User: The target is the diphthamide synthase domain-containing protein from Taibaiella lutea.

Target sequence: MEKDTKSLVEAVEDAGIVAKIICVNDKYLGKEFLGTTVTRQLLKDLPANVDPCGENGEYHTLVIDAPFFKEKMHVLQGEIVYKKYPSEDGNWDSSFYYLDMILEE

Starting minibinder: MNDDLKALLITFYLFFNSFYGPPRKGSEKIEKAIIENVLDFLDREEEESGDDEYLKEIIEFLKRVLKKMEKNPNSEERKIFLSFIRRLLRQ

All structures and binding outcomes here are computed predictions, not measurements. What happens with the binder replacements Leu8→Gln and Arg86→Met?

Expert: The design is predicted to bind far worse, so the starting minibinder remains the parent sequence. Originally, binder Leu8 rests against target Phe68, while Arg86 touches target Leu8 and forms a salt bridge with target Glu55. The variant has no reliable placement, so its contacts are unknown. Losing either the hydrophobic side chain or the positive charge could be responsible.

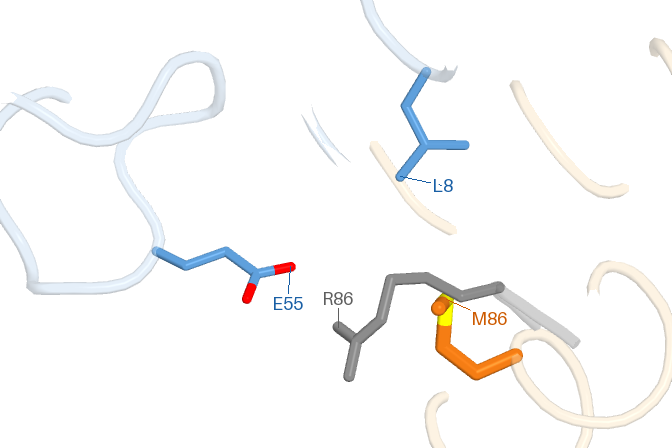
Arg86→Met beside target Leu8 and Glu55, with the old side chain gray, the new one orange and target residues blue. Here and below, any dashes link polar atoms that lie close in one sampled model; the text follows the consensus of the predictions, so the two can differ.

User: What about Ile34→Leu with Asn37→Glu?

Expert: This pair ranks higher and becomes the parent sequence. In the binder's second helix, position 34 trades target Leu62 and Met73 for Val63 and Phe69. Glu37 keeps asparagine's contacts with target Phe69 and the Lys70 backbone, adding a hydrogen bond to the target's Glu71 backbone. Either the repacking or the extra bond may help.

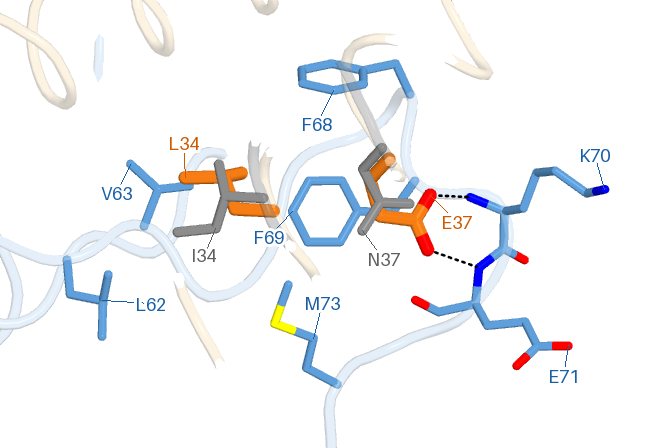
Ile34→Leu and Asn37→Glu among target Leu62, Val63, Phe69, Lys70, Glu71 and Met73.

User: How do Leu8→Pro and Lys29→Phe fare?

Expert: They are expected to reduce affinity sharply and are dropped. Binder Pro8 still meets target Phe68, but Phe29 only grazes target Leu103, which lysine lay against. Binder Ala7 also loses target Ile17 and Pro67. Proline lacks a backbone hydrogen bond donor and may distort the first helix.

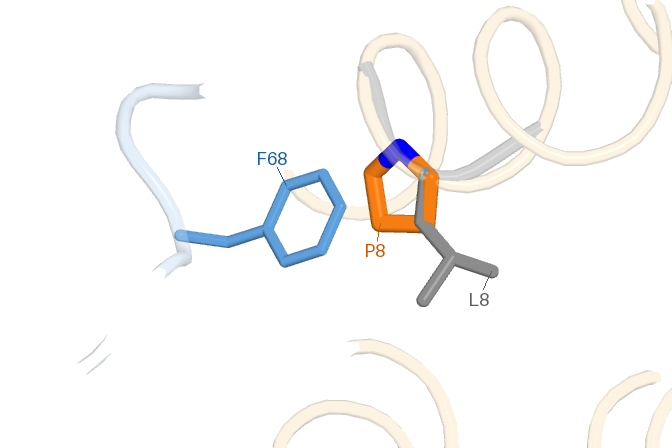
Leu8→Pro next to target Phe68.

User: And Tyr20→Phe, Arg24→Lys and Ile30→Arg together?

Expert: This step ranks far lower, leaving the parent sequence in place. Binder loop residues Tyr20 and Arg24 have only marginal contacts beforehand, whereas Ile30 nestles among target Leu62, Val75, Met101 and Leu103. A charge in that hydrophobic patch is the likeliest problem, though the variant yields no dependable pose to inspect.

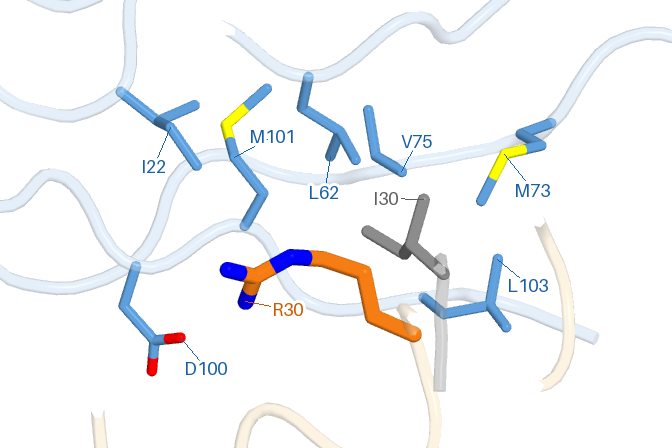
Ile30→Arg with target Leu62, Met73, Val75, Met101 and Leu103.

User: What comes of Ala7→Val, Lys29→Tyr and Glu31→Asp?

Expert: The trio underperforms badly in silico and is discarded. Binder Val7 adds target Ala15 and Phe68 to alanine's partners, Ile17 and Pro67. Position 29 stays on target Leu103, and position 31 loses a faint touch on target Leu62. These contacts do not explain so large a drop.

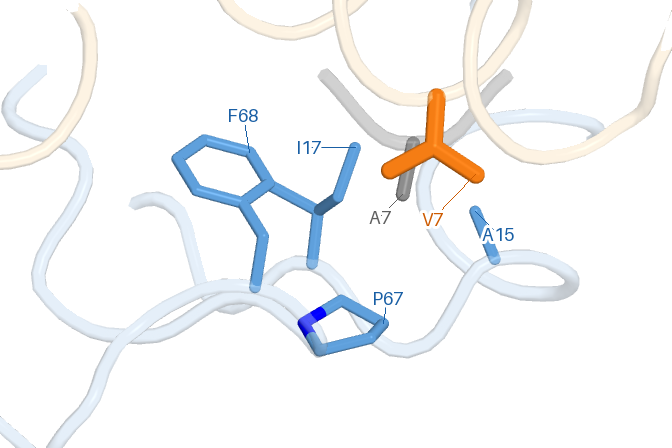
Ala7→Val amid target Ala15, Ile17, Pro67 and Phe68.

User: What do Ser18→Gln and Tyr20→Arg do?

Expert: The design ranks about level with the parent sequence, which stays. Like serine, binder Gln18 contacts target His60 and hydrogen bonds to the target's Thr61 backbone. Binder Arg20 remains as peripheral as tyrosine, consistent with the unchanged result.

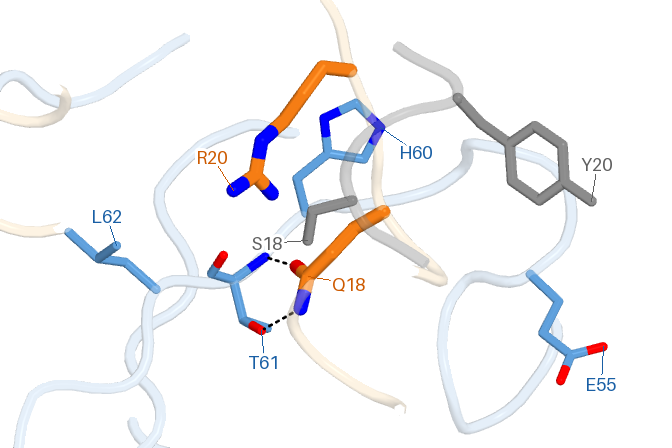
Ser18→Gln and Tyr20→Arg near target Glu55, His60, Thr61 and Leu62.

User: How about Leu14→Tyr, Gly26→Leu and Glu31→Val?

Expert: This version is predicted to bind worse and is not kept. In the first helix, binder Leu14 sits on target Val12 and Val63; tyrosine leaves Val63 and reaches target Val38, Cys53 and Thr61. Binder Leu26 picks up target Ile22, while Val31 has no stable partner. The added bulk may shift the binder, since its Ile30 loses target Val75 and Leu103.

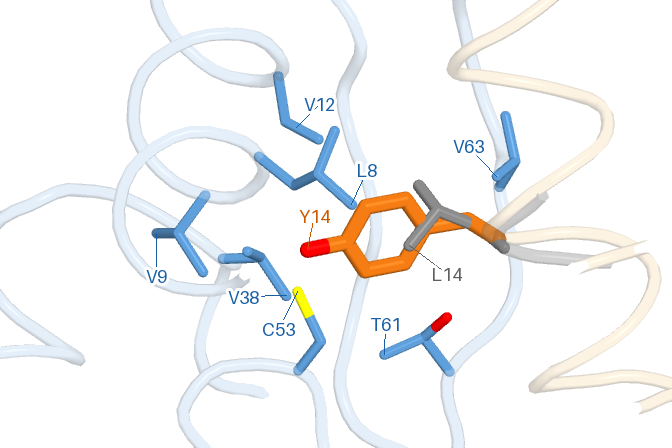
Leu14→Tyr with target Val12, Val38, Cys53, Thr61 and Val63.

User: Suppose the replacements are Ala33→Gly, Leu34→Tyr and Phe41→Met?

Expert: They rank far lower and are set aside. All lie in the binder's second helix. Position 33 loses target Met73, position 34 exchanges target Phe69 for Leu62 and Met73, and position 41 moves from target Phe68 to Phe69. Glycine may loosen the helix, and methionine gives up an aromatic pairing, but their effects cannot be separated from tyrosine's.

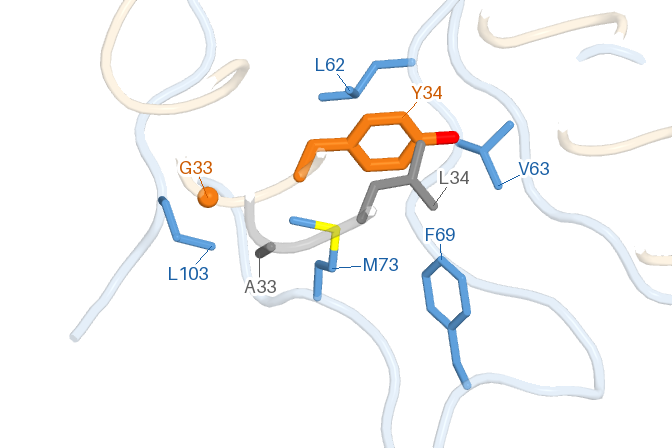
Leu34→Tyr and Ala33→Gly beside target Leu62, Val63, Phe69, Met73 and Leu103.

User: What is the result of Leu14→Ala, Glu37→Pro and Arg44→Tyr?

Expert: Much worse binding is predicted, so the parent sequence stands. No trustworthy complex emerges, and each replacement is suspect. Alanine may leave a gap at target Val12 and Val63, proline may bend the helix beside target Phe69, and tyrosine removes the arginine that hydrogen bonds to the target's Phe68 backbone.

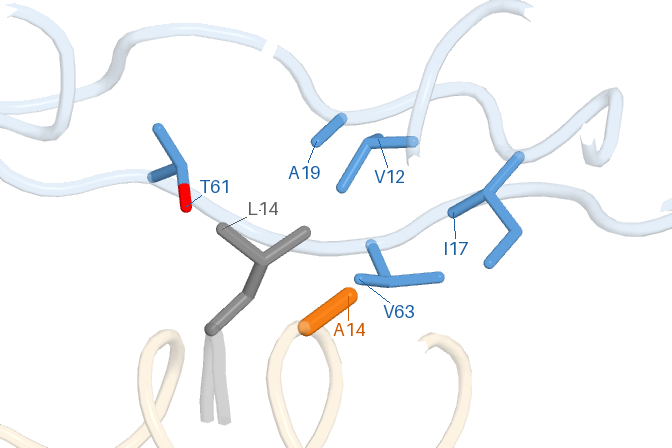
Leu14→Ala facing target Val12, Ile17, Ala19, Thr61 and Val63.

User: And Arg24→Leu with Ala33→Arg?

Expert: This step outperforms the parent sequence in silico and takes its place. Where binder Arg24 only skims target Ile22 and Tyr98, leucine settles against target Val81, Tyr98 and Asp100. Binder Arg33 retains target Met73 and adds a salt bridge to target Glu71, plus a hydrogen bond to its backbone. Both the loop packing and the charge pairing plausibly contribute.

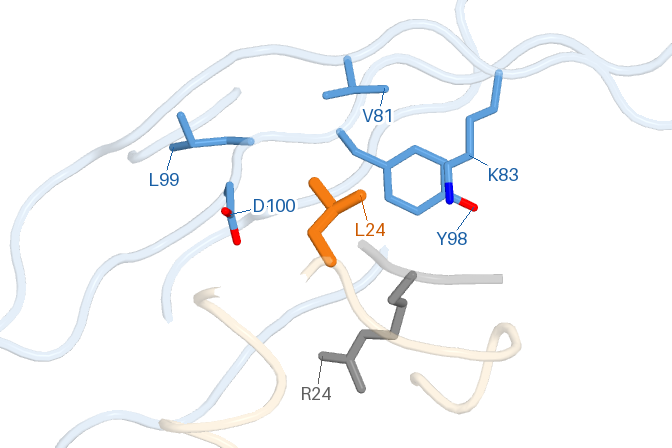
Arg24→Leu near target Val81, Tyr98 and Asp100, with the old binder laid onto the new pose.

User: Where do Leu14→Glu and Asp40→Lys land?

Expert: They rank far lower, and neither is retained. Binder Glu14 still lies against target Val12 and Val63, probably burying a charge where leucine suits the nonpolar surface. Binder Asp40 contacts target Lys70, but lysine there finds no lasting partner, perhaps because like charges repel.

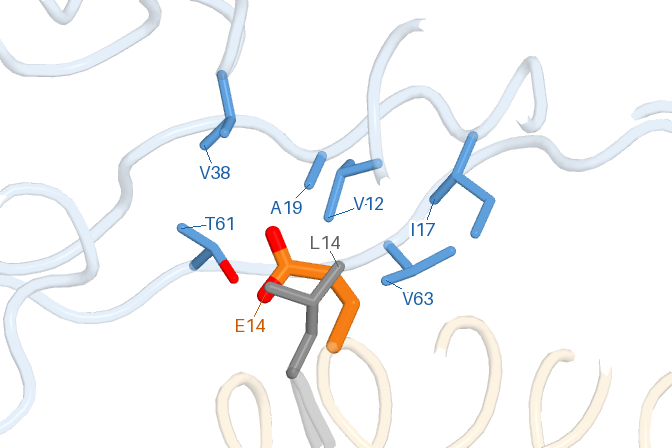
Leu14→Glu among target Val12, Ile17, Ala19 and Val63.

User: What follows from Arg33→Tyr and Asp40→Trp?

Expert: The pair is expected to reduce affinity and is left behind. Binder Tyr33 holds on to target Met73 but loses arginine's bonds to target Glu71, a plausible cost. Trp40 touches target Lys70 as aspartate does, although nearby binder Arg44 loses its contacts with target Phe68 and Lys70.

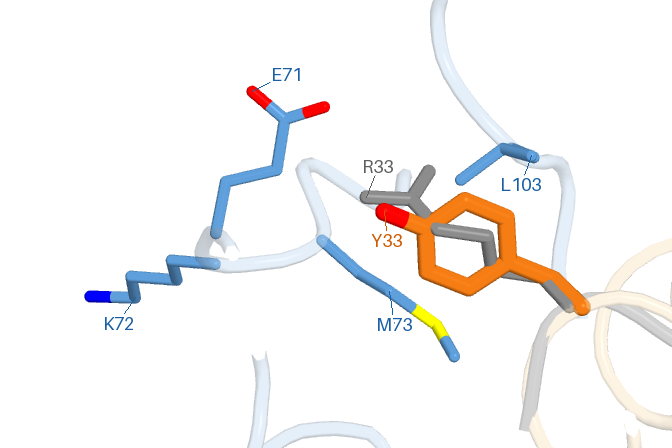
Arg33→Tyr alongside target Glu71, Lys72, Met73 and Leu103.

User: How does the binder respond to Ile10→Gln and Phe41→Met?

Expert: It underperforms by a wide margin in silico, so the parent sequence is unchanged. Binder Ile10 covers target Ala11, Val12 and Ile17, while polar glutamine abandons them for target Leu8. Binder Met41 stays on target Phe68, without phenylalanine's ring. Poorer hydrophobic packing at either site could account for the drop.

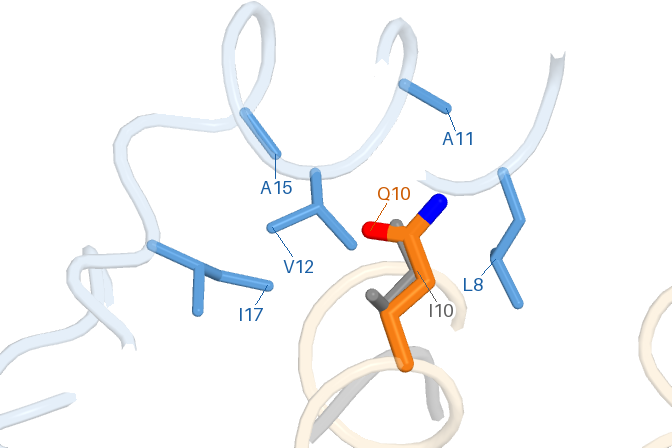
Ile10→Gln with target Leu8, Ala11, Val12, Ala15 and Ile17.

User: What about Pro23→Val, Ser27→Thr and Arg86→Lys?

Expert: The combination is predicted to bind better and becomes the parent sequence. Near the start of the second helix, binder Thr27 preserves hydrogen bonds to target Asp100 and the backbone pairing with target Met101. It loses serine's side-chain bond to Met101 but gains packing against target Leu62, perhaps through its extra methyl group. Binder Lys86 keeps the salt bridge to target Glu55 while releasing target Leu8, and loop position 23 has no consistent contact before or after. No single replacement can take the credit.

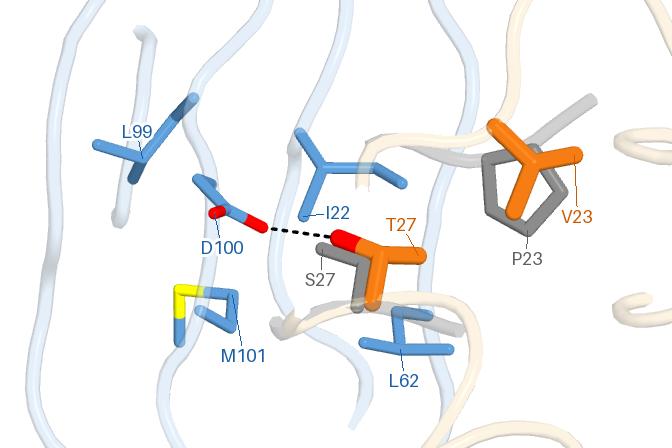
Ser27→Thr and Pro23→Val near target Ile22, Leu62, Asp100 and Met101.

User: And Leu8→Ala plus Gly21→Ala?

Expert: Predicted binding is essentially unchanged, and the parent sequence is retained. Binder Ala8 still reaches target Phe68, and Ala21 gives the loop a new contact with target His60. Position 8 apparently does not need leucine's bulk, unless the two replacements offset each other.

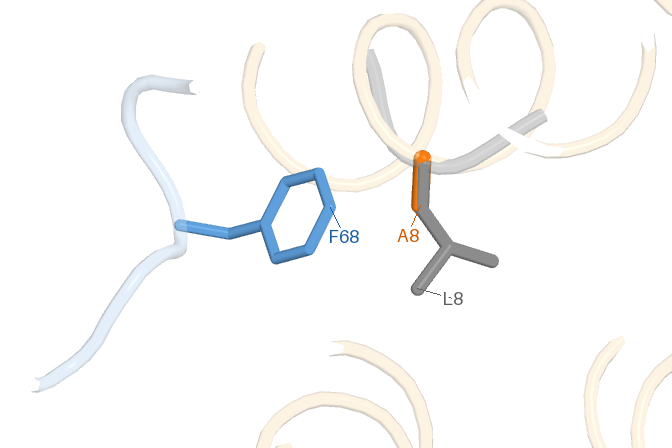
Leu8→Ala beside target Phe68.

User: How do Ala7→Gly, Arg33→Phe and Arg90→Lys compare?

Expert: They are expected to reduce affinity greatly and are not adopted. Binder Ala7 rests on target Pro67 and Phe68, whereas glycine hardly reaches the surface. Binder Phe33 touches target Glu71 and Met73 but cannot form the salt bridge. Position 90 loses only a glancing contact with target Glu2, so the other two replacements seem likelier causes.

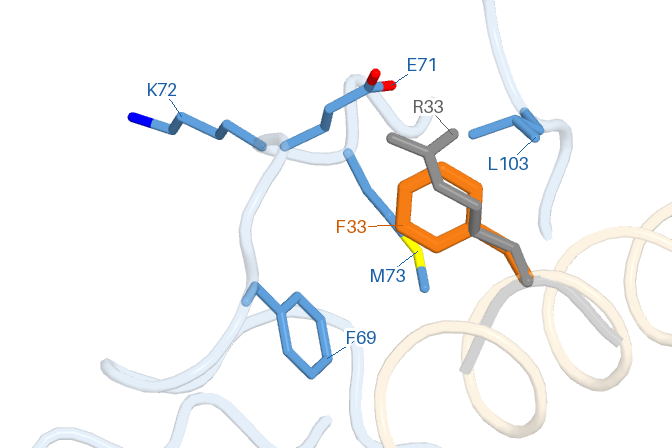
Arg33→Phe with target Phe69, Glu71, Met73 and Leu103.

User: What happens with Asn17→Leu and Ile30→Val?

Expert: The design ranks about the same, so neither carries forward. Binder Leu17 replaces a hydrogen bond to the target's Cys53 backbone with packing there, and still touches target Glu55. The smaller Val30 loses target Met73 but keeps Leu62, Val75, Met101 and Leu103, which may be enough coverage.

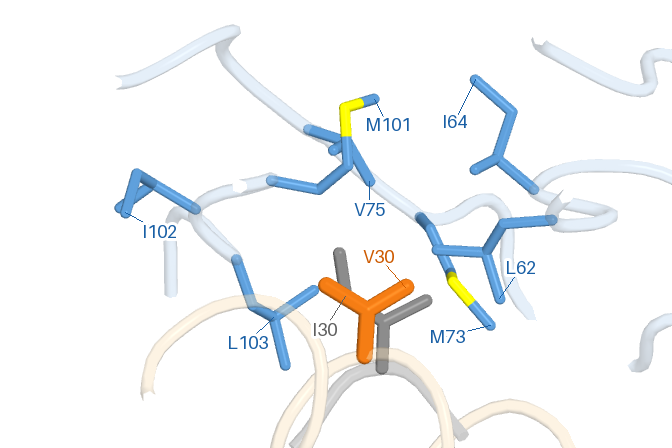
Ile30→Val among target Leu62, Met73, Val75, Met101 and Leu103.

User: And if Ile30→Val comes with Arg44→Glu?

Expert: It roughly matches the parent sequence in silico and does not displace it. Binder Val30 packs as in the previous step. Glu44 gives up arginine's hydrogen bond to the target's Phe68 backbone, but turns a like-charge encounter with target Lys70 into a salt bridge. Gains and losses may cancel.

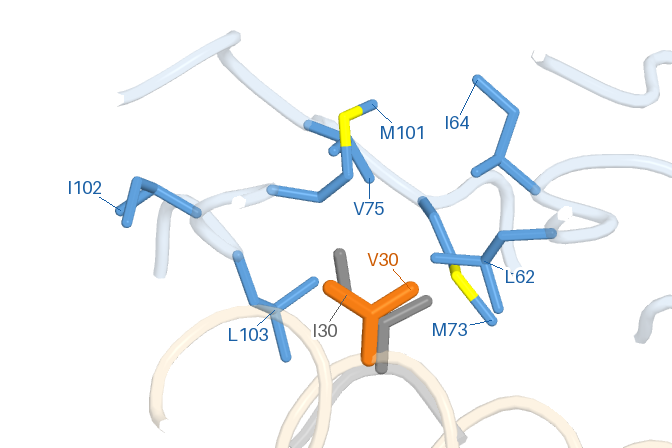
Ile30→Val facing target Leu62, Ile64, Met73, Val75, Met101 and Leu103.

User: Which design is best overall?

Expert: The one carrying Pro23→Val, Arg24→Leu, Ser27→Thr, Ala33→Arg, Ile34→Leu, Asn37→Glu and Arg86→Lys. It is predicted to bind far better than the starting minibinder, with a confidently modelled interface.

Its sequence is: MNDDLKALLITFYLFFNSFYGPVLKGTEKIEKRLIEEVLDFLDREEEESGDDEYLKEIIEFLKRVLKKMEKNPNSEERKIFLSFIKRLLRQ

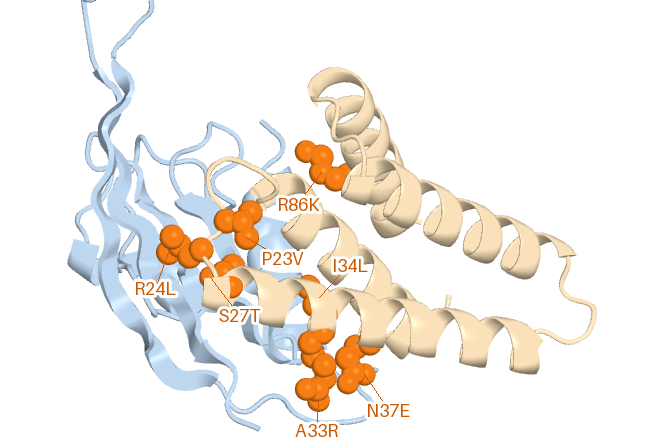
The whole final complex, with the target pale blue, the binder pale orange and side chains that differ from the start as orange spheres.

User: What does this target want from a binder?

Expert: The predictions favor a hydrophobic core presented by two helices. Binder Ile10 and Leu14 cover the target patch of Val12, Ile17 and Val63. Isoleucine or valine at position 30 fits target Leu62, Val75, Met101 and Leu103. Binder Leu34 meets target Val63 and Phe69, binder Phe41 meets target Phe68, and a loop leucine at position 24 extends the packing to target Tyr98.

Around that core, they favor matched polar groups on the binder: arginine at 33 for target Glu71, lysine or arginine at 86 for target Glu55, threonine at 27 for target Asp100, and hydrogen bonds to the target backbone from Glu37 and from serine or glutamine at 18.

Because the replacements come in groups, individual preferences are inferences. Still, the predictions argue against polar or charged side chains at binder positions 10, 14 and 30, a much larger or smaller residue at 14, losing the ring at 41, and introducing proline or glycine within the contacting helices.